The target is an NmrA-like domain-containing protein from Paracoccaceae.

Target sequence: MDFEKGIGPSGQFDALFLMRPPHLTDPGLFTNFLDRFSRDTRVVFLSVQGADSMGFLPHAKIERVISEMEFQHVFVRPSYFMDNLTTALWPELQRNKRIYLPAGRLKLDWVSARDVAEVCASAIAGSHPEPVLQATGGQVMGFDEVCTRINATLGTSFRYAPASLVRYLAYSRSQGATWSYLIVMLLLHFLPRLTGQPHPHPSDLPAVLNRDPETVEAFALRHAKLFRSVQ

Starting minibinder: RNVAERFREVIEFFLTSPDTNPFMVSLLYRHDEDTDKATFKVVAMSPDDDGFTEVVVFAATVNDDDDDIVFVVVED

Folding the sequences together gives this model.
């Protein structure tokens, strides 16, 4: 892979932001990509909550590569994105007014992509040089409670329909979902029911944002046109 | 600052756009002290057997604090 040096004669970069770990099974390819940059380049990596305790996660492996190569770094570790409601979960919400997941009674911390993007931008600009930023929203809720809050805010009628694992897989395959996609969905929504949640850390969002994190109610209002379009 | 707000917009776009989900996204930032200009480059990359292939490249330069940001699409 080649990067065009379009910034100036030296071609050095002050910061590199990375998100979405590759599907690659070989961390060496990611190491080869990083080798092209000066160690003076600040690496901001969008990681995940639990990367510090679950070494098998791709994000944890990439964090280790960045650290072992001795880059100055900021690992931004978000919780569960509210924006899944308007992306990955939206087709089922649109069609059947439901969240359909094998998540049982799982409770997650919810954070908006807007807030996480602002934290990442602050880290790229060098405003918060802490090596780890806990990008959590502070609302710990199950999917039933999220539906309740959205409905109360917008006058909608969404519901949480917990699925058995087998029925969820069969339904999702019938809708064209790949097995690689379903493995990710199970890691997010099913596996935590068995393993428990990572140890909670205090959120860094209030200090970095200089405001309270976005609530699910505010997120719902911001997307009210979309959510109300199915009533 | 203008540059930070632009970063937030770009990062939020990639976080919330399903069409970009399979790509690794990188943002490369430099401040040129000689011209007091900030530039950044956004690269969406698709992994392959031997590394990464650039799919979409955007480049922007901030010309002085009061100038508009100009995006230039760099096609492969």
């Amino acid at each position: 892979m080649d990067f065009e040096k379009g910034i100036g004669p030296s071609g050095q970069f002050d910061a590199l932001f990375l998100m979405r770990p590759p599907h690659l099974t070989d961390p060496g390819l990611f190491t080869n990509f990083l080798d092209r940059f000066s160690r003076d380049t600040r690496v901001v990596f969008l990681s995940v909550q639990g990367a510090d305790s679950m070494g098998f996660l791709p994000h944890a492996k990439i964090e280790r590569v960045i650290s072992e190569m001795e880059f100055q770094h900021v690992f931004v570790r978000p919780s569960y994105f509210m924006d899944n409601l308007t992306t990955a979960l939206w087709p089922e919400l649109q069609r059947n007014k439901r969240i359909y997941l094998p998540a049982g009674r799982l409770k997650l911390d919810w954070v908006s992509a807007r807030d996480v993007a602002e934290v990442c931008a602050s880290a790229i600009a060098g405003s918060h040089p802490e090596p780890v930023l806990q990008a959590t929203g502070g609302q710990v809720m199950g999917f039933d409670e999220v539906c309740t809050r959205i409905n109360a805010t917008l006058g909608t009628s969404f519901r949480y329909a917990p699925a058995s694992l087998v029925r969820y897989l069969a339904y999702s395959r019938s809708q064209g979902a790949t097995w690689s996609y379903l493995i990710v969905m199970l890691l997010l929504h099913f596996l935590p029911r068995l393993t428990g949640q990572p140890h909670p850390h205090p959120s860094d969002l209030p200090a970095v944002l200089n405001r309270d994190p976005e609530t699910v109610e505010a997120f719902a209002l911001r997307h009210a046109k979309l959510f109300r379009s199915v009533q | 600052r203008n540059v930070a707000e632009r970063f937030r917009e770009v990062i939020e776009f990639f976080l919330t756009s399903p069409d970009t989900n399979p790509f690794m996204v990188s943002l490369l930032y430099r401040h040129d002290e000689d011209t007091d200009k900030a530039t950044f480059k956004v690269v969406a990359m698709s992994p392959d057997d031997d590394g990464f292939t650039e799919v979409v490249v955007f480049a922007a330069t901030v010309n002085d604090d009061d100038d508009d940001i100009v995006f230039v699409v760099v096609e492969d």

Every structure here is a computer model, and every effect on binding is predicted from those models rather than measured.

## Round 1: Val25Thr

Val25, in the binder's first strand, lies against target Met19 and shares a backbone hydrogen bond with it. Val25Thr is predicted to bind worse than the starting design, which remains the template. The hydrogen bond survives, but the packing disappears and the binder shifts. Threonine is about the size of valine, so its polar hydroxyl is the likely problem.

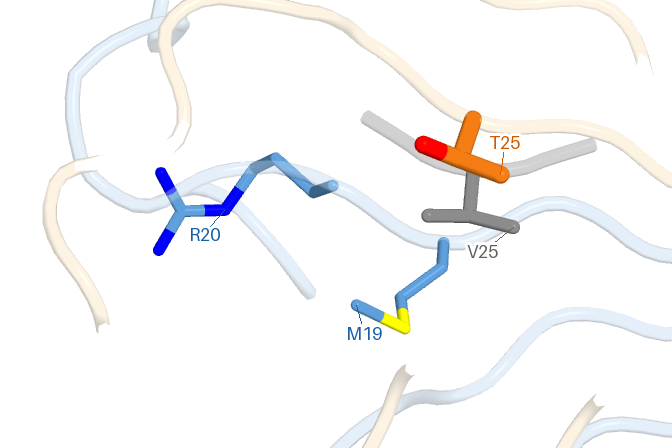
Val25Thr near target Met19 and Arg20, with the old side chain gray, the new one orange and target residues blue. These views use one predicted model apiece and draw its polar contacts as dashes; some don't hold up in repeat predictions, and the text doesn't count them.

## Round 2: Glu12Pro, Asp32Asn and Phe52Tyr

Glu12, in the binder's first helix, forms a salt bridge with target Arg114. First-strand Asp32 has no steady partner, while third-strand Phe52 meets target Pro22, Leu24, Phe30 and Phe33. Together the mutations are predicted to bind far worse. The binder cannot be placed reliably, so its new contacts are unknown. Proline may disrupt the helix as well as remove the salt bridge, but no mutation is isolated.

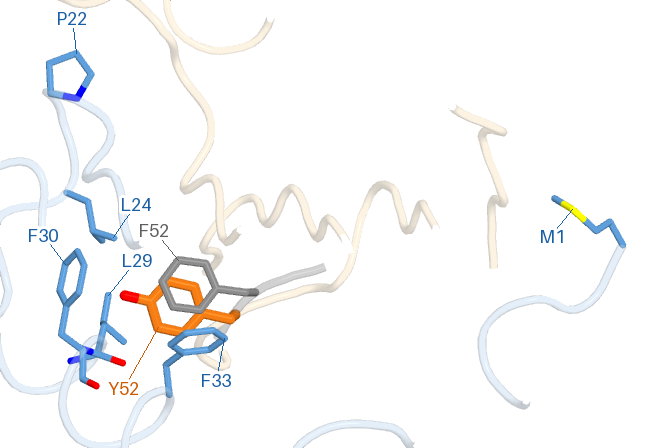
Phe52Tyr with target Pro22, Leu24, Leu29, Phe30 and Phe33.

## Round 3: Asp48Leu

Binder Asp48 sits in a loop and only grazes target Leu29. With leucine there, the design is predicted to bind worse. Leu48 finds no lasting partner, and the contacts do not explain the decline.

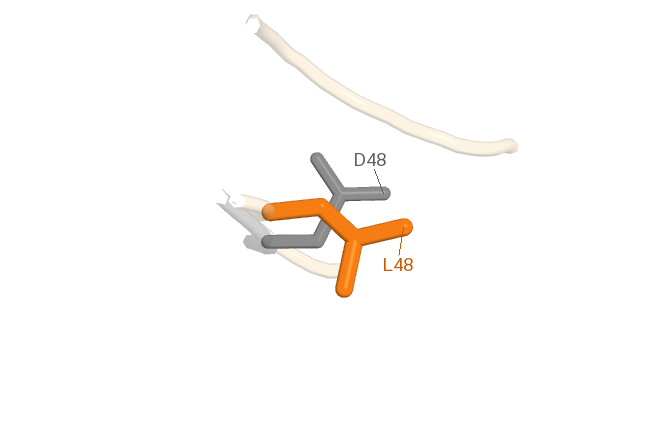
Asp48Leu, with no target residue close enough to draw.

## Round 4: Thr20Asp, Met24Val and Leu27Val

Binder loop residue Thr20 has no steady target contact. In the first strand, Met24 reaches target Leu18, Phe30 and Phe33, and Leu27 engages target Phe17 through both backbone and side chain. Predicted binding is worse for this combination. Asp20 stays unengaged and Val27 keeps both interactions, but Val24 touches only target Pro21 and Phe30. Its shorter reach is a plausible cause, though the other mutations may contribute.

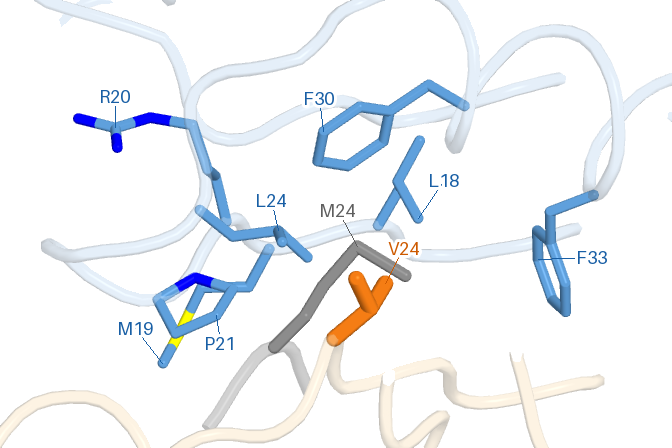
Met24Val with target Leu18, Pro21, Phe30 and Phe33.

## Round 5: Ala59Lys

Ala59, in a binder loop, makes no consistent contact with the target. Ala59Lys is predicted to bind better and becomes the template. The lysine rests against target Phe3, and binder Glu54 gains a hydrogen bond to the backbone of target Gly6. Lysine's long hydrocarbon stem probably reaches an aromatic surface that alanine cannot.

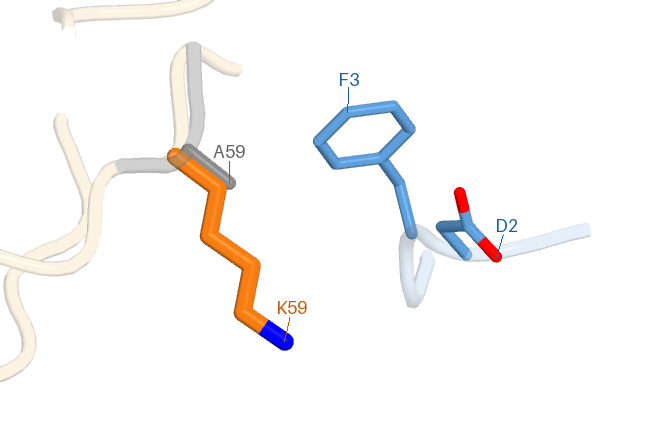
Ala59Lys beside target Asp2 and Phe3.

## Round 6: Met24Gln

Binder Met24 faces the hydrophobic patch around target Phe30 and Phe33. The glutamine variant is predicted to bind far worse than the template. Gln24 touches only target Pro21. Binder Phe14 also loses its packing with target Met19, and both Phe14 and Thr20 lose backbone hydrogen bonds to target Arg20. Glutamine is nearly as long as methionine, which suggests that the patch needs nonpolar character as well as reach.

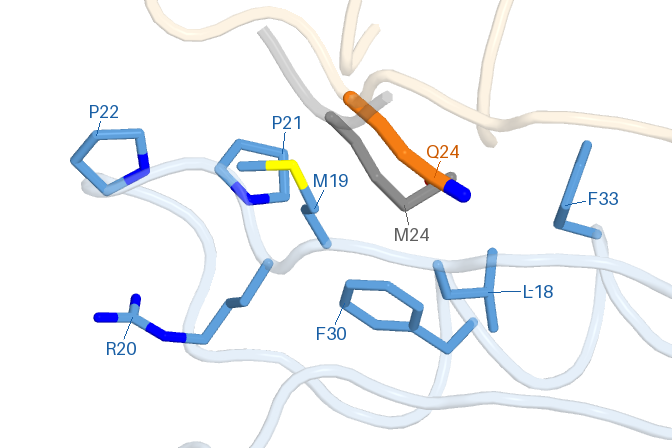
Met24Gln with target Leu18, Pro21, Phe30 and Phe33.

## Round 7: Ala4Lys, Phe7Ile and Phe23Leu

On the binder's first helix, Ala4 brushes target Ala121, and Phe7 covers target Ala121 and Ile124. Binder loop residue Phe23 skims target Arg20. The combination is predicted to bind better, so all three mutations join Ala59Lys in the template.

Lys4 lies across target Ala121 and Ala125, Ile7 keeps the partners of Phe7, and Leu23 lightly touches target Met19. Binder Tyr29 also reaches target Ala125, while Glu54 loses its contacts with target Gly6 and Ile7. Fuller coverage of the target helix around Ala125 may explain the gain, but no single mutation can take the credit.

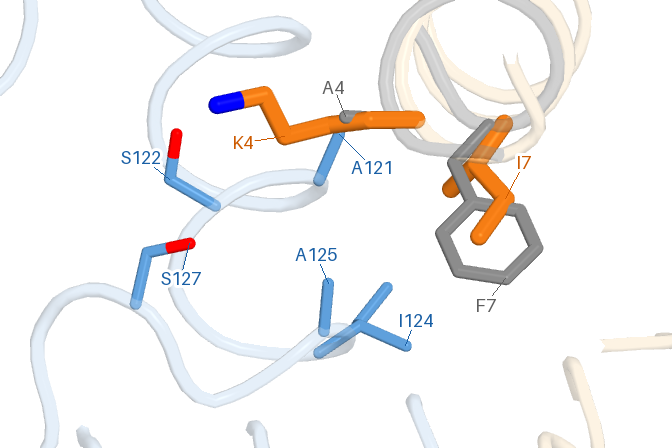
Phe7Ile and Ala4Lys with target Ala121, Ile124 and Ala125.

## Round 8: Val25Ser

In the template, Val25 still holds target Met19 through backbone and side chain. Serine makes predicted binding worse. Ser25 loses the backbone hydrogen bond and only grazes target Phe17 and Met19. Binder Phe14 trades target Met19 for Phe17, against which binder Leu27 no longer packs. As with threonine, a polar side chain seems to support this strand pairing poorly.

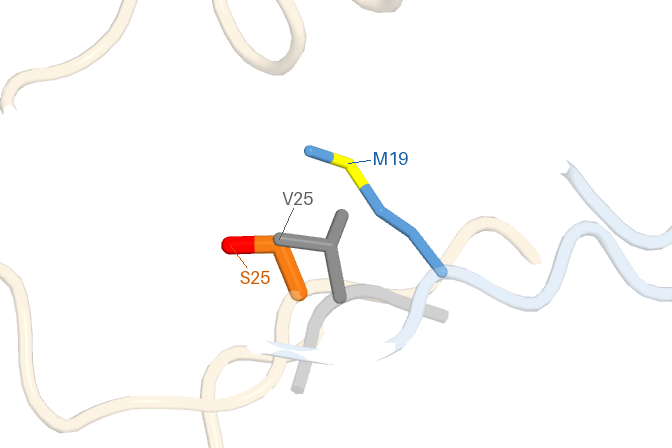
Val25Ser beside target Met19.

## Round 9: Met24Gln

This mutation now comes on the updated template, where Met24 contacts target Pro21, Phe30 and Phe33. The design is predicted to bind worse. Gln24 keeps only Pro21, again suggesting that an amide is a poor substitute for methionine's thioether against these aromatic rings.

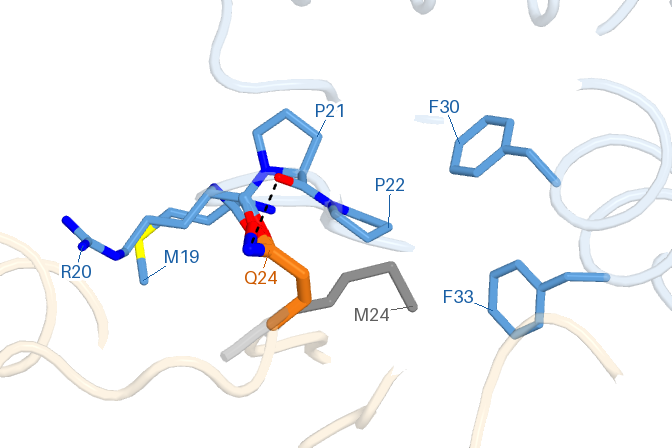
Met24Gln with target Pro21, Phe30 and Phe33.

## Round 10: Phe14Leu, Leu15Ile and Met24Gln

From the binder's first helix, Phe14 meets target Met19, and Leu15 meets target Met19, Phe81 and Ala113. Binder Met24 lies against target Pro21, Phe30 and Phe33. Compared with the template, this variant is predicted to bind worse.

Leu14 hardly reaches Met19, Ile15 exchanges it for target Leu46, and Gln24 exchanges Phe33 for target Leu24. Binder Pro18 also parts from target Thr87. Met24Gln is unfavorable alone, so the effect of the looser packing around Met19 remains uncertain.

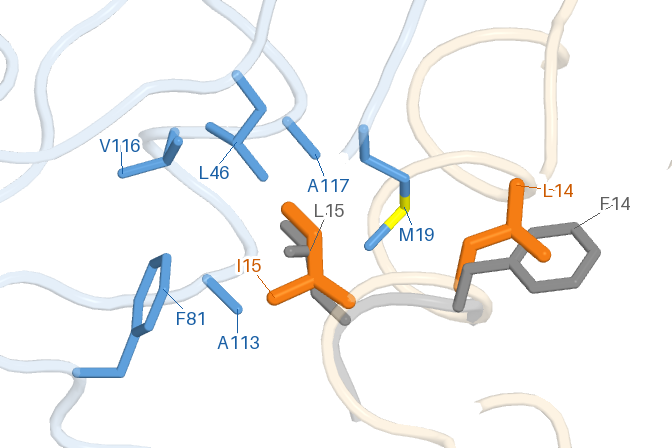
Leu15Ile and Phe14Leu with target Met19, Leu46, Phe81 and Ala113.

## Round 11: Phe52Pro

Phe52, in the binder's third strand, now leans on target Leu29 and Phe33. Phe52Pro is predicted to bind about as well as the template and is not carried forward. Pro52 has no steady contact, while binder Val43 picks up target Phe3. Either the ring contributes little or the new contact offsets its loss.

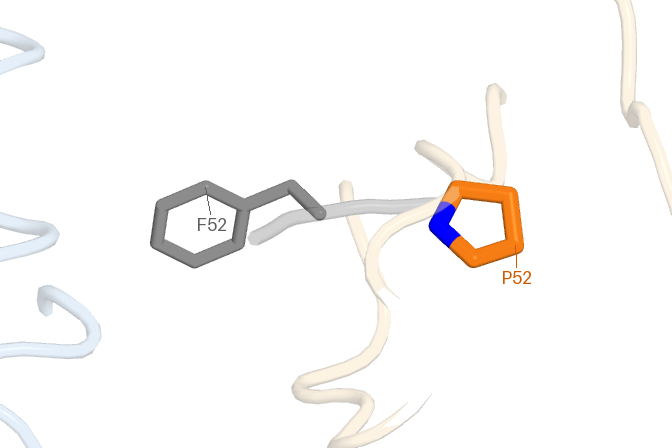
Phe52Pro, with the old binder laid onto the new pose and no target residue near enough to draw.

## Round 12: Val55Arg

Val55, also in the binder's third strand, has no regular partner on the target. Predicted binding is essentially unchanged with arginine, and the template keeps valine. Arg55 is equally unengaged, so the position probably lies outside the interface.

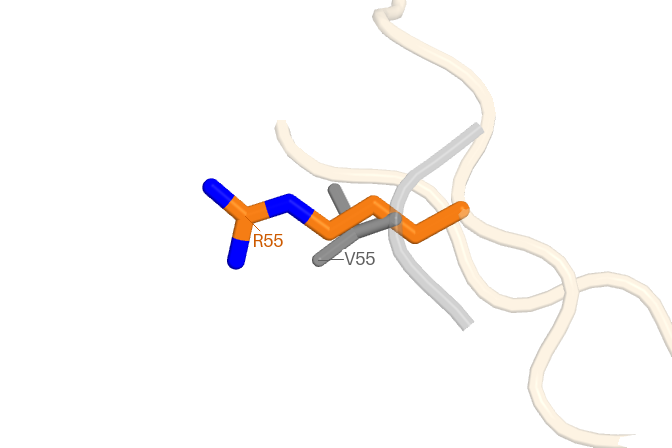
Val55Arg, with no target residue within drawing range.

## Round 13: Pro22Ile

Binder Pro22, in the loop before the first strand, makes glancing contact with target His23. The isoleucine variant is predicted to bind worse. Ile22 only brushes target Pro21 and His23, and binder Pro18 loses target Thr87. Proline's rigidity may help hold this loop in shape.

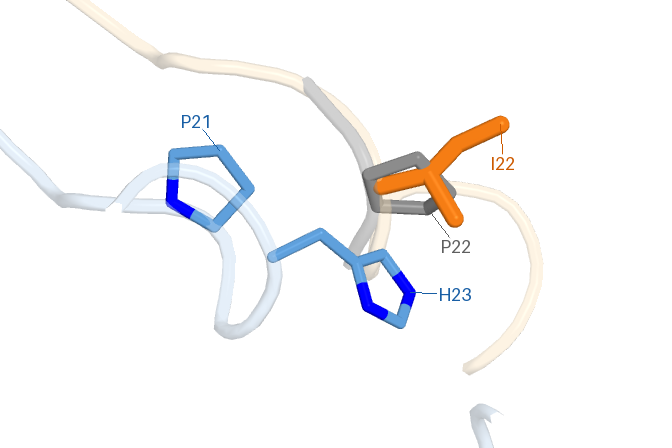
Pro22Ile near target Pro21 and His23.

## Round 14: Leu23Ile

Leu23, next along the binder loop, just reaches target Met19. Leu23Ile is predicted to bind worse. Ile23 has no lasting contact, but so small a loss hardly explains the result. Branching closer to the backbone might suit the loop less well.

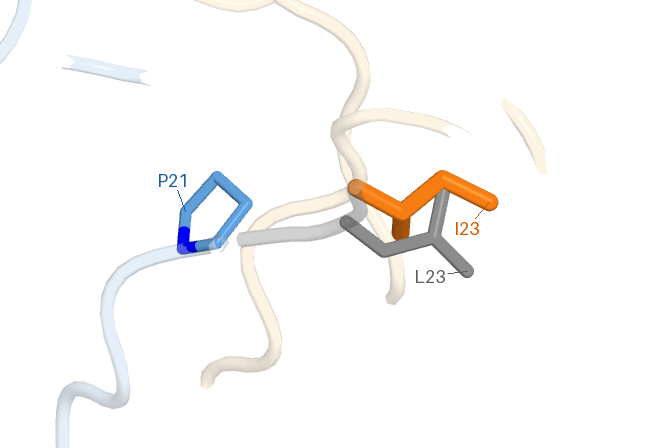
Leu23Ile near target Pro21.

## Round 15: Pro22Ile, Met24Gln and Val25Ser

In the template, Pro22 skims target His23, Met24 meets target Pro21, Phe30 and Phe33, and Val25 pairs with target Met19. With all three replaced, the design is predicted to bind worse.

The binder shifts: Gln24 rests on target Pro21 and His23, while Ile22 and Ser25 only graze Met19. Binder Met45 gains target Leu24 and Phe30, but binder Pro18 and Leu27 lose target Thr87 and Ile124, respectively. Each mutation is unfavorable alone, and the new contacts apparently cannot compensate.

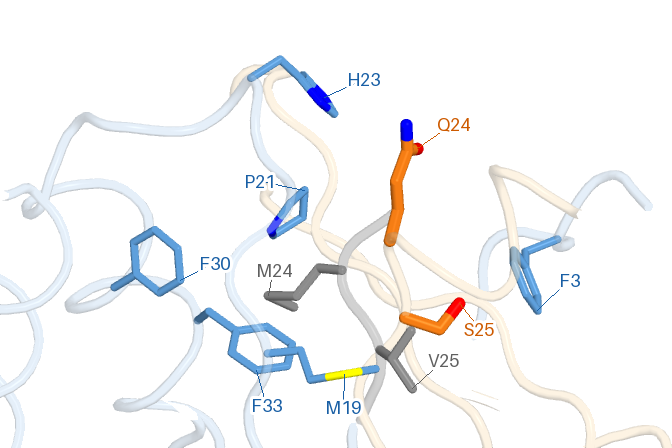
Met24Gln and Val25Ser with target Met19, Pro21, His23, Phe30 and Phe33.

## The resulting design

The best design comes from round 7 and carries Ala4Lys, Phe7Ile, Phe23Leu and Ala59Lys. It is predicted to bind far better than the start, and its interface is modelled with confidence.

Final sequence: RNVKERIREVIEFFLTSPDTNPLMVSLLYRHDEDTDKATFKVVAMSPDDDGFTEVVVFKATVNDDDDDIVFVVVED

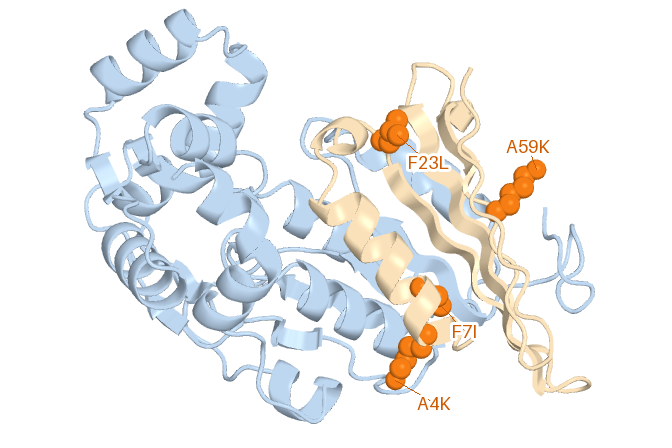
The final complex, with the target pale blue, the binder pale orange and the side chains that differ from the start as orange spheres.

The predictions favor a binder that pairs a strand with the target and lays a helix alongside. Binder Val25, Leu27, Tyr29 and His31 make backbone hydrogen bonds along target Asp14 to Met19, while binder Leu28 meets target Phe13, Leu16 and Phe37. On the helix, nonpolar Ile7, Ile11, Phe14 and Leu15 cover a target surface that includes Phe17, Met19, Ala113, Ala117, Ala121 and Ile124, and Glu12 pairs with target Arg114. These helix positions are never varied alone, so their individual needs are less certain.

The clearest preferences are a long hydrophobic side chain at binder position 24, facing target Phe30 and Phe33, and a nonpolar one such as valine at 25. Lysine is favored at 59, although its contact with target Phe3 is not evident in the final model, and Lys4, Ile7 and Leu23 are favored as a set. Positions 52 and 55 each tolerate the single mutation tried. The predictions argue against proline in the helix, tentatively, and more directly against leucine at 48, isoleucine at 22 or 23, and polar side chains at 24 or 25.